Tuning a nanobody against a ubiquitin-like protein

The target, a ubiquitin-like domain-containing protein from Emiliania huxleyi: MADEAKPEVNKINVRVKNQGGEEIHFALKSTTKLSKMMQAYADRQGQPVDSFRFVFDGERLNPDHTVDDAGLEDQDSIDAFQEQVGGHADKERAAPSFGK

The starting nanobody: EVQLVESGGGLVQPGGSLRLSCVGSGRLSRYYYVGWYRQAPGQEPEFLARIYRDGSTEYADSVKGRFTISRDLAKSTVYLQMDYLKPEDTAVYYCNAFRLINGREAWGQGTQVTVSS

Here is the predicted structure of the unmutated complex.
Amino acid sequence: MADEAKPEVNKINVRVKNQGGEEIHFALKSTTKLSKMMQAYADRQGQPVDSFRFVFDGERLNPDHTVDDAGLEDQDSIDAFQEQVGGHADKERAAPSFGK
Amino acid sequence: EVQLVESGGGLVQPGGSLRLSCVGSGRLSRYYYVGWYRQAPGQEPEFLARIYRDGSTEYADSVKGRFTISRDLAKSTVYLQMDYLKPEDTAVYYCNAFRLINGREAWGQGTQVTVSS
């Protein structure tokens, strides 16, 4: 059996939706770092990339992961939320607790 | 979070075969790998096989050539075909899946395989 060889570059269509229901579509390679998509989204919005939180399948996306690392598939939808200014009160409390 | 349920265990004679199934409650295609471990009483868990998101596979030397991992992503299912079973293969067999996005592993509750005459 010969599987059809995949092209060197495969792209999937991923949607990024904001809180107002606006969508921006991205054609992404499996090897694309998510930071590239996030930056492109932020540029289209005219705002700094760190003003957004990107969520997929209930998990905050890591900008250092690739499309493939995140398990993104064609037609998947990512939610983009704007971070509130000065609202990160839990940064020091995010450390894991190993107490018994 | 995916819930994993193993099935297909049971009693089999030496030299026999079994096929284990691991059904996920959600898409297994999103997972970095899905695989199989086993644990016999009083022993550490032993890695057996895994299948990566790209379809590539990895096997422990102890089962290479006898065990085959495969999947049906449409059914959210991963299989372990076990051939030429030996009494030493007696253990509880666990399915696991690793999600890279959050760094977490999901585990099934296990299925007993007993190889005995």

The site is an acidic patch spanning a short helix (Val67 to Ala70) and nearby loops, which carry Phe56, Asp57, Glu59, Leu61, His65, Gly71, Leu72, Glu73 and Asp76. Numbering runs sequentially along each chain, without an antibody scheme. All structures and binding effects here are computed, not measured. Each step changes the parent, the best nanobody so far.

Q: Which binds more tightly, the Arg30→Ile/Arg99→Leu variant or the parent?

A: The parent, by a wide predicted margin. Arg30 in CDR1 forms a salt bridge with target Asp76, and Arg99 in CDR3 forms one with target Asp57. Hydrophobic replacements can supply neither, and the variant finds no reliable placement.

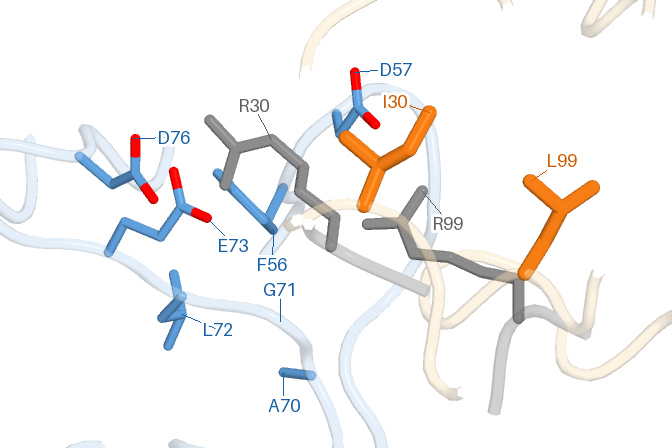
Arg30→Ile/Arg99→Leu overlaid on the parent's pose near target Asp57 and Asp76, with old side chains gray, new ones orange and target residues blue. The close-ups each come from a single predicted structure, whose polar contacts are dashed; the text follows the consensus of the predictions, so the two can differ.

Q: Does Arg30→Trp damage the interface?

A: Yes, predicted binding suffers badly, and the pose becomes uncertain. Besides pairing with target Asp76, the arginine rests against Phe56 and hydrogen-bonds to the Gly71 backbone. Tryptophan offers hydrophobic surface but no charge, which apparently is not enough.

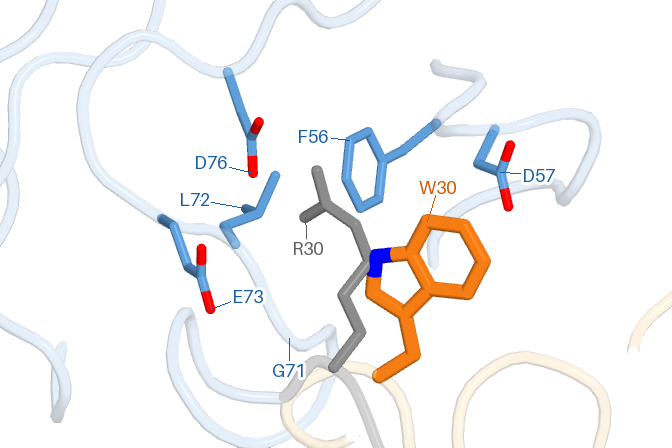
Arg30→Trp near target Phe56, Gly71 and Asp76.

Q: Would Arg99→Ser be preferred over the parent?

A: No, the parent is predicted to bind far better. Arg99 reaches both target Asp57 and the Ala70 backbone. Serine is polar but probably too short to do so, and no dependable pose emerges.

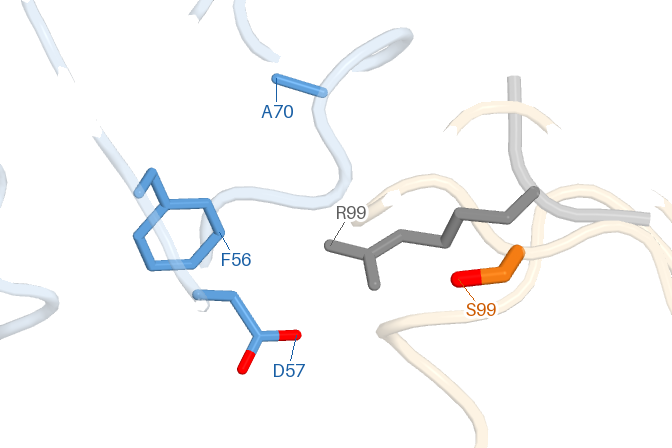
Arg99→Ser on the parent's pose, near target Asp57 and Ala70.

Q: Does Ile101→Phe retain less affinity than the parent?

A: Yes, far less in the prediction, with no settled pose. Ile101 in CDR3 nestles against target Glu59, Leu61 and Ala70. Phenylalanine is also hydrophobic, so its broad, rigid ring may simply not fit.

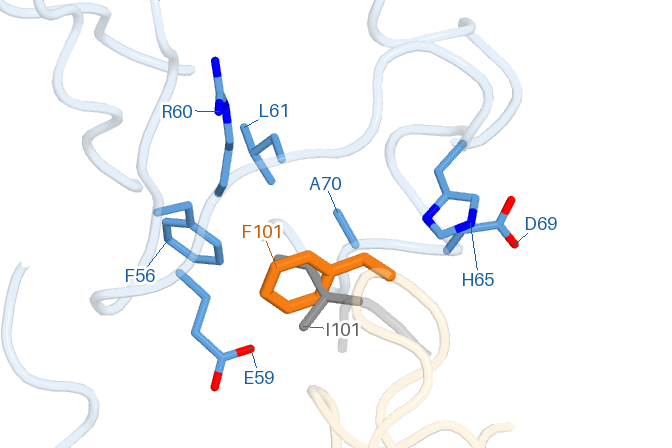
Ile101→Phe near target Glu59, Leu61 and Ala70.

Q: Compare Arg99→Gly with the parent: which binds more tightly?

A: The parent, by far, according to the model. Glycine leaves nothing to pair with target Asp57, and the placement becomes unreliable. Like serine, it points to a need for arginine's reach and charge.

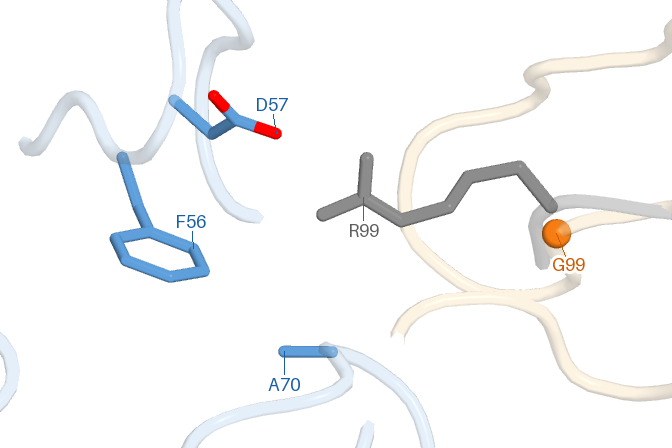
Arg99→Gly on the parent's pose, near target Asp57 and Ala70.

Q: Can you tell whether Phe98→Leu/Asn102→Ser harms the interface?

A: Yes, predicted binding suffers, and the pose is doubtful. In CDR3, Asn102 touches and hydrogen-bonds to target Glu59, which serine may not reach. Phe98 makes no consistent target contact but could support the loop, so either change might be responsible.

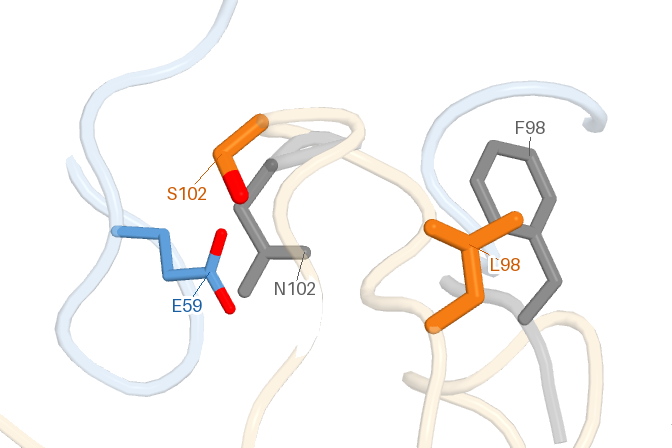
Phe98→Leu/Asn102→Ser, with target Glu59.

Q: Would Leu100→Arg/Ile101→Leu be preferred for engaging the target?

A: Yes, it is predicted to bind better and becomes the parent. Arg100 keeps leucine's contact with target Asp69 and adds a salt bridge to it. Leu101 gives up target Leu61, stays against Glu59 and Ala70, and gains a backbone-to-backbone hydrogen bond with Asp69. Binder Arg30 also comes to rest on target Glu73. The added charge suits an acidic site, but neither change can be credited alone.

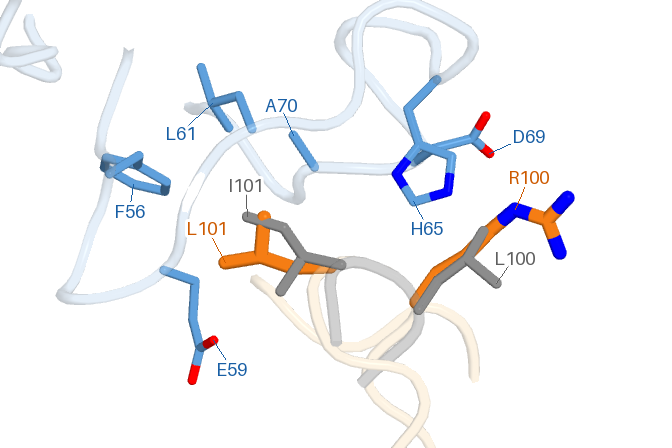
Leu100→Arg/Ile101→Leu near target Glu59, Leu61, Asp69 and Ala70.

Q: Does Ser29→Ala retain less affinity than the parent?

A: Yes, its computed affinity is lower. Ser29 in CDR1 hydrogen-bonds to target Glu73, whereas alanine, lacking the hydroxyl, only grazes it. Binder Arg30 trades its close contact with Glu73 for a salt bridge, apparently without making up the loss.

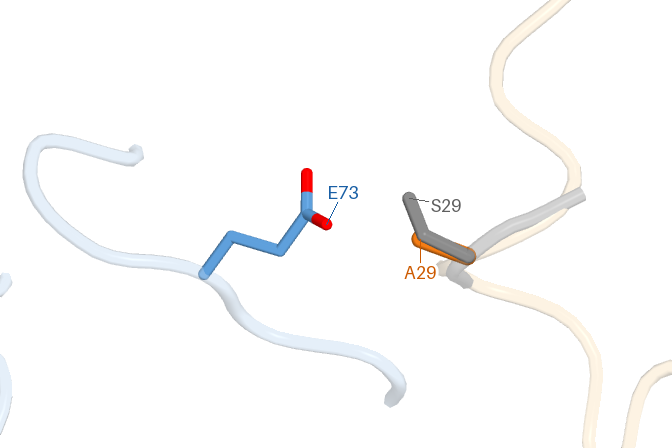
Ser29→Ala beside target Glu73.

Q: Which holds the target more tightly, Leu101→His or the parent?

A: The parent, by a large modelled margin, and the variant has no trustworthy pose. Leucine lies against target Glu59 and Ala70. Histidine, like phenylalanine earlier, brings a flat ring to a spot that seems to suit aliphatic chains.

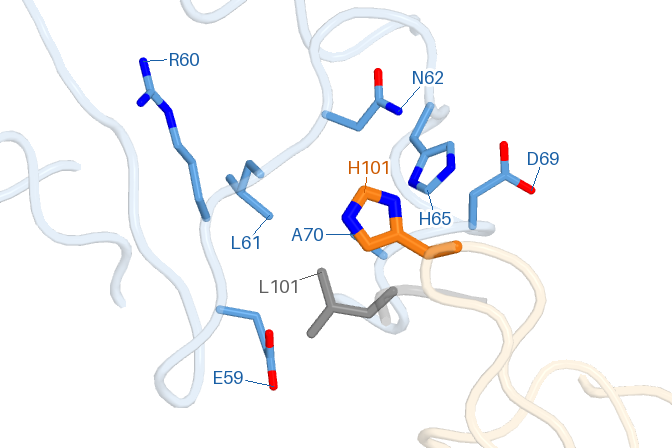
Leu101→His on the parent's pose, near target Glu59 and Ala70.

Q: Does Tyr32→Leu damage the interface?

A: Yes, binding is expected to weaken. Tyr32 in CDR1 only brushes target Asp69, and leucine makes no lasting contact. So small a difference does not readily explain the result.

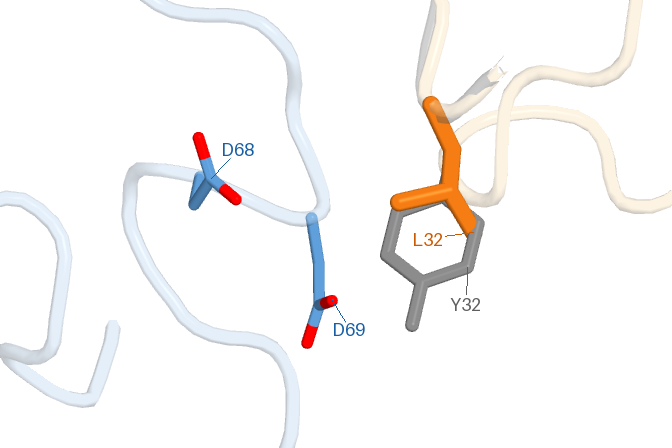
Tyr32→Leu near target Asp68 and Asp69.

Q: Would Arg100→His/Asn102→Lys be preferred over the parent?

A: No, the parent is predicted to bind far better. Mostly neutral histidine is a poor salt-bridge partner for target Asp69, and lysine replaces the asparagine bonded to target Glu59. Despite that new positive charge beside an acid, the variant cannot be placed reliably.

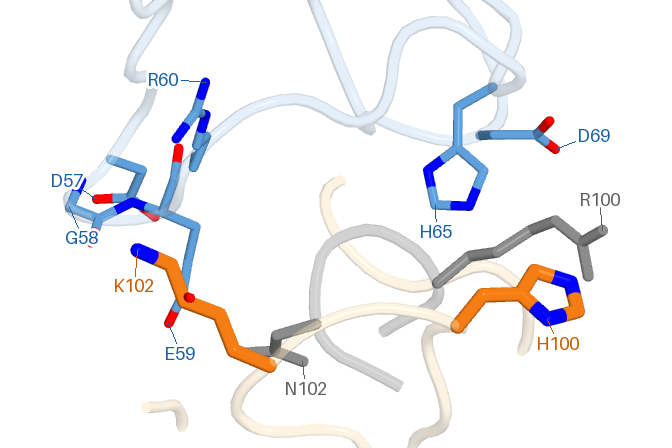
Arg100→His/Asn102→Lys on the parent's pose, near target Glu59 and Asp69.

Q: Does Arg30→Ser/Arg53→Asn retain less affinity?

A: Yes, much less by prediction, and the pose is unresolved. Arg53 in CDR2 forms a salt bridge with target Asp68, hydrogen-bonds to the Asp68 and Leu72 backbones, and leans on Gly71. Short, neutral asparagine is unlikely to cover all this. Arg30's link to target Asp76 also goes, so Arg53's own share is unknown.

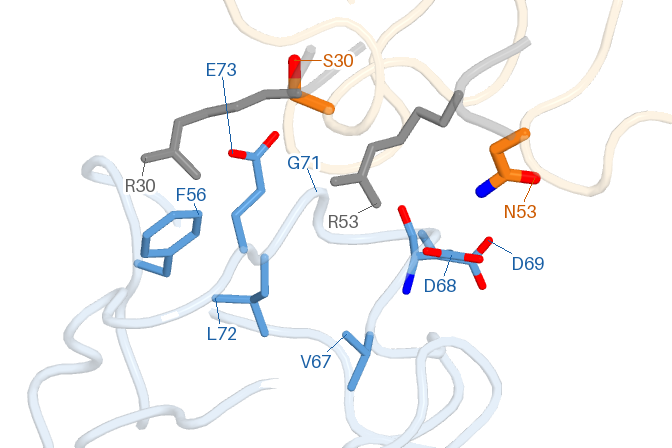
Arg30→Ser/Arg53→Asn near target Phe56, Asp68, Gly71 and Leu72.

Q: Compare Arg100→Ile with the parent: which binds more tightly?

A: The variant does in the prediction, and it becomes the parent. Isoleucine sits against target His65 as well as Asp69. The salt bridge with Asp69 disappears, as does binder Leu101's backbone hydrogen bond. A snug nonpolar fit may be worth more here than a charge pair, which must compete with water.

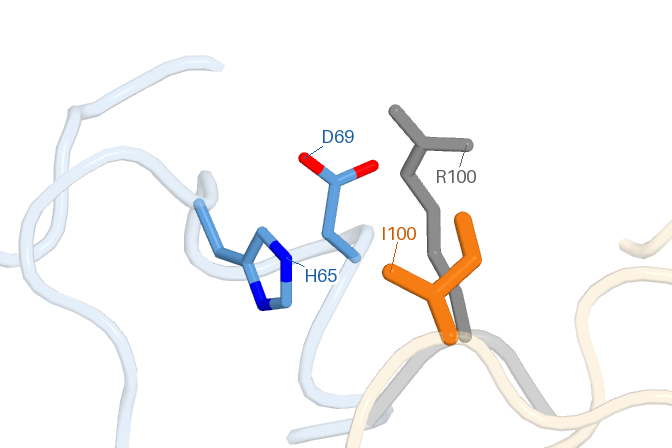
Arg100→Ile beside target His65 and Asp69.

Q: Can you tell whether Ile100→Val harms the interface?

A: Yes, modelled binding suffers. Valine still touches target His65 and Asp69, and binder Leu101 regains its backbone bond, but binder Arg53 loses its close fit against target Asp68. Being one carbon smaller, valine probably buries less surface.

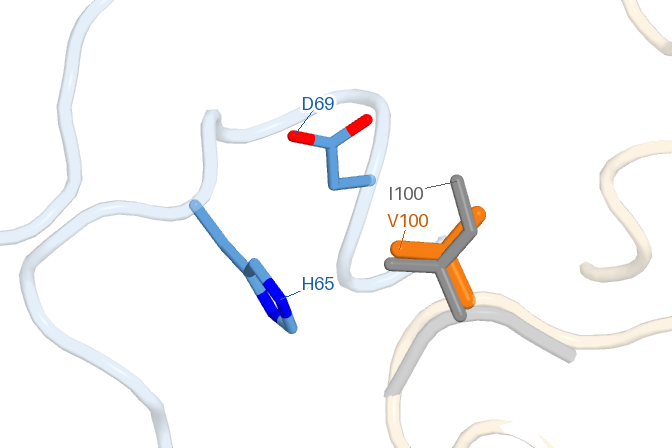
Ile100→Val beside target His65 and Asp69.

Q: Would Leu101→Pro/Asn102→Tyr be preferred for engaging the target?

A: No, the parent is expected to bind far better, and the variant lacks a convincing pose. Both original residues lie against target Glu59, with leucine also meeting Ala70. Proline constrains the backbone and tyrosine adds bulk, so either could distort CDR3.

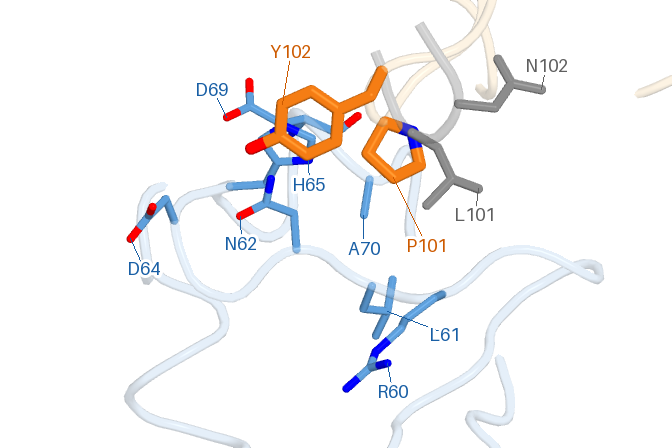
Leu101→Pro/Asn102→Tyr on the parent's pose, near target Leu61, Asp69 and Ala70.

Q: Does Arg27→His retain less affinity than the parent?

A: Yes, predicted affinity drops. Arg27 in CDR1 forms a salt bridge with target Glu73. Histidine, shorter and largely uncharged, keeps no steady hold on the target.

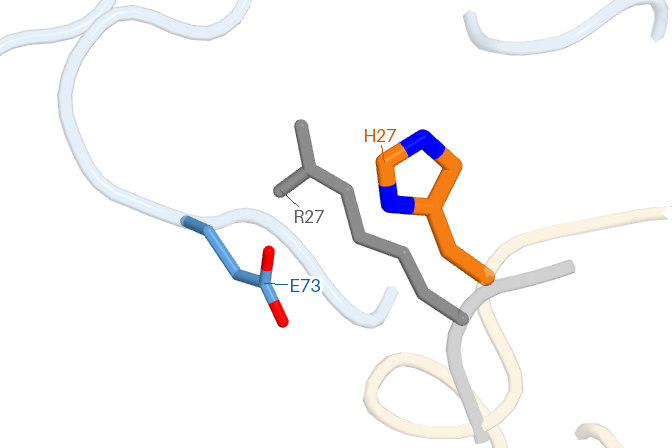
Arg27→His near target Glu73.

Q: Which binds more tightly, Ser29→Val or the parent?

A: The parent, by a wide computed margin. Like alanine, valine cannot replace serine's hydrogen bond to target Glu73. Its branched bulk may also crowd the loop, which could explain why this pose becomes uncertain.

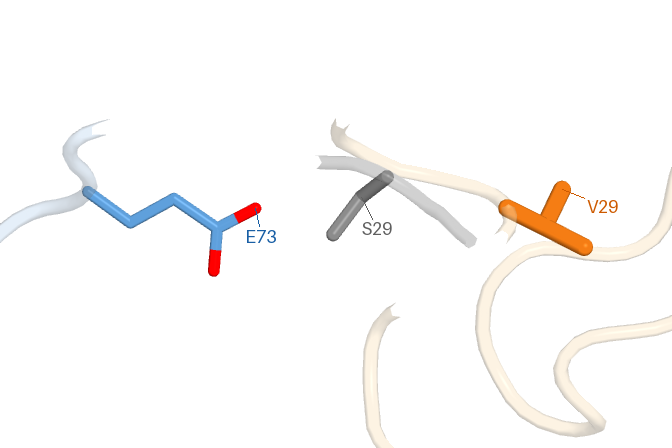
Ser29→Val on the parent's pose, near target Glu73.

Q: Does Arg30→Glu/Asn102→Asp damage the interface?

A: Yes, predicted binding suffers severely, with no credible pose. Glutamate replaces the partner of target Asp76, and aspartate replaces the residue lying on target Glu59. Both would set negative charge beside negative charge, so repulsion is a plausible cause.

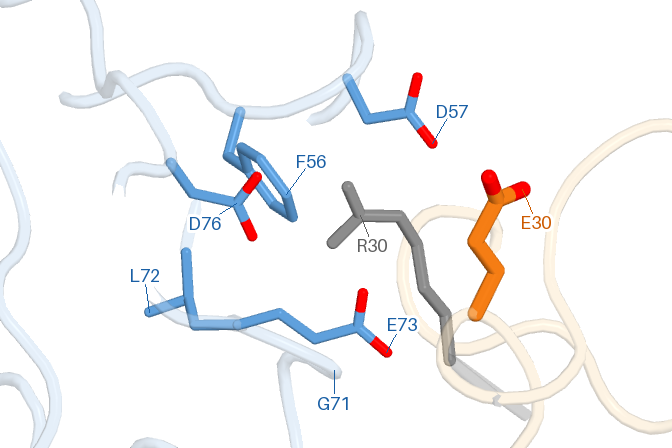
Arg30→Glu on the parent's pose, near target Phe56, Gly71 and Asp76.

The best design overall carries Leu100→Ile/Ile101→Leu. It is predicted to bind far better than the start, with moderate confidence in the modelled interface.

Its sequence: EVQLVESGGGLVQPGGSLRLSCVGSGRLSRYYYVGWYRQAPGQEPEFLARIYRDGSTEYADSVKGRFTISRDLAKSTVYLQMDYLKPEDTAVYYCNAFRILNGREAWGQGTQVTVSS

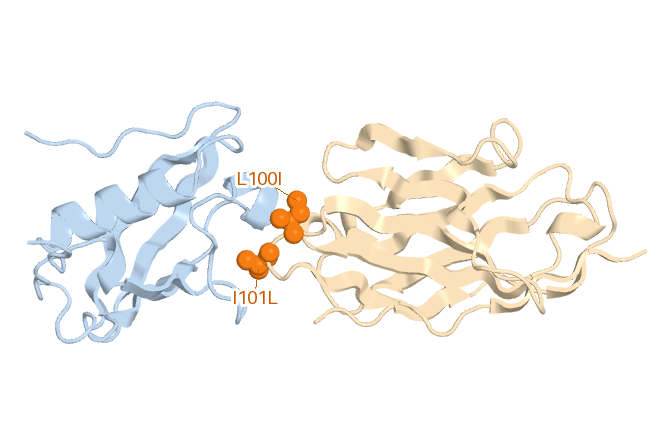
The final complex, with the target pale blue, the binder pale orange and side chains that differ from the start as orange spheres.

The predictions favor a binder that meets this target's acids with arginines: Arg27 for Glu73, Arg30 for Asp76, Arg99 for Asp57, and Arg53 for Asp68, though Arg53 is never changed alone. They also favor a small hydrogen-bond donor, Ser29, facing target Glu73.

In CDR3 they favor well-fitted aliphatic side chains, with Ile100 against target His65 and Asp69, and Leu101 against target Glu59 and Ala70. Binder Tyr32 is worth keeping, and so is Asn102, although the evidence for it comes only from paired changes. They argue against removing those arginines, placing rings at 101, shrinking 100 to valine, making 29 nonpolar, or adding acids opposite the target's own.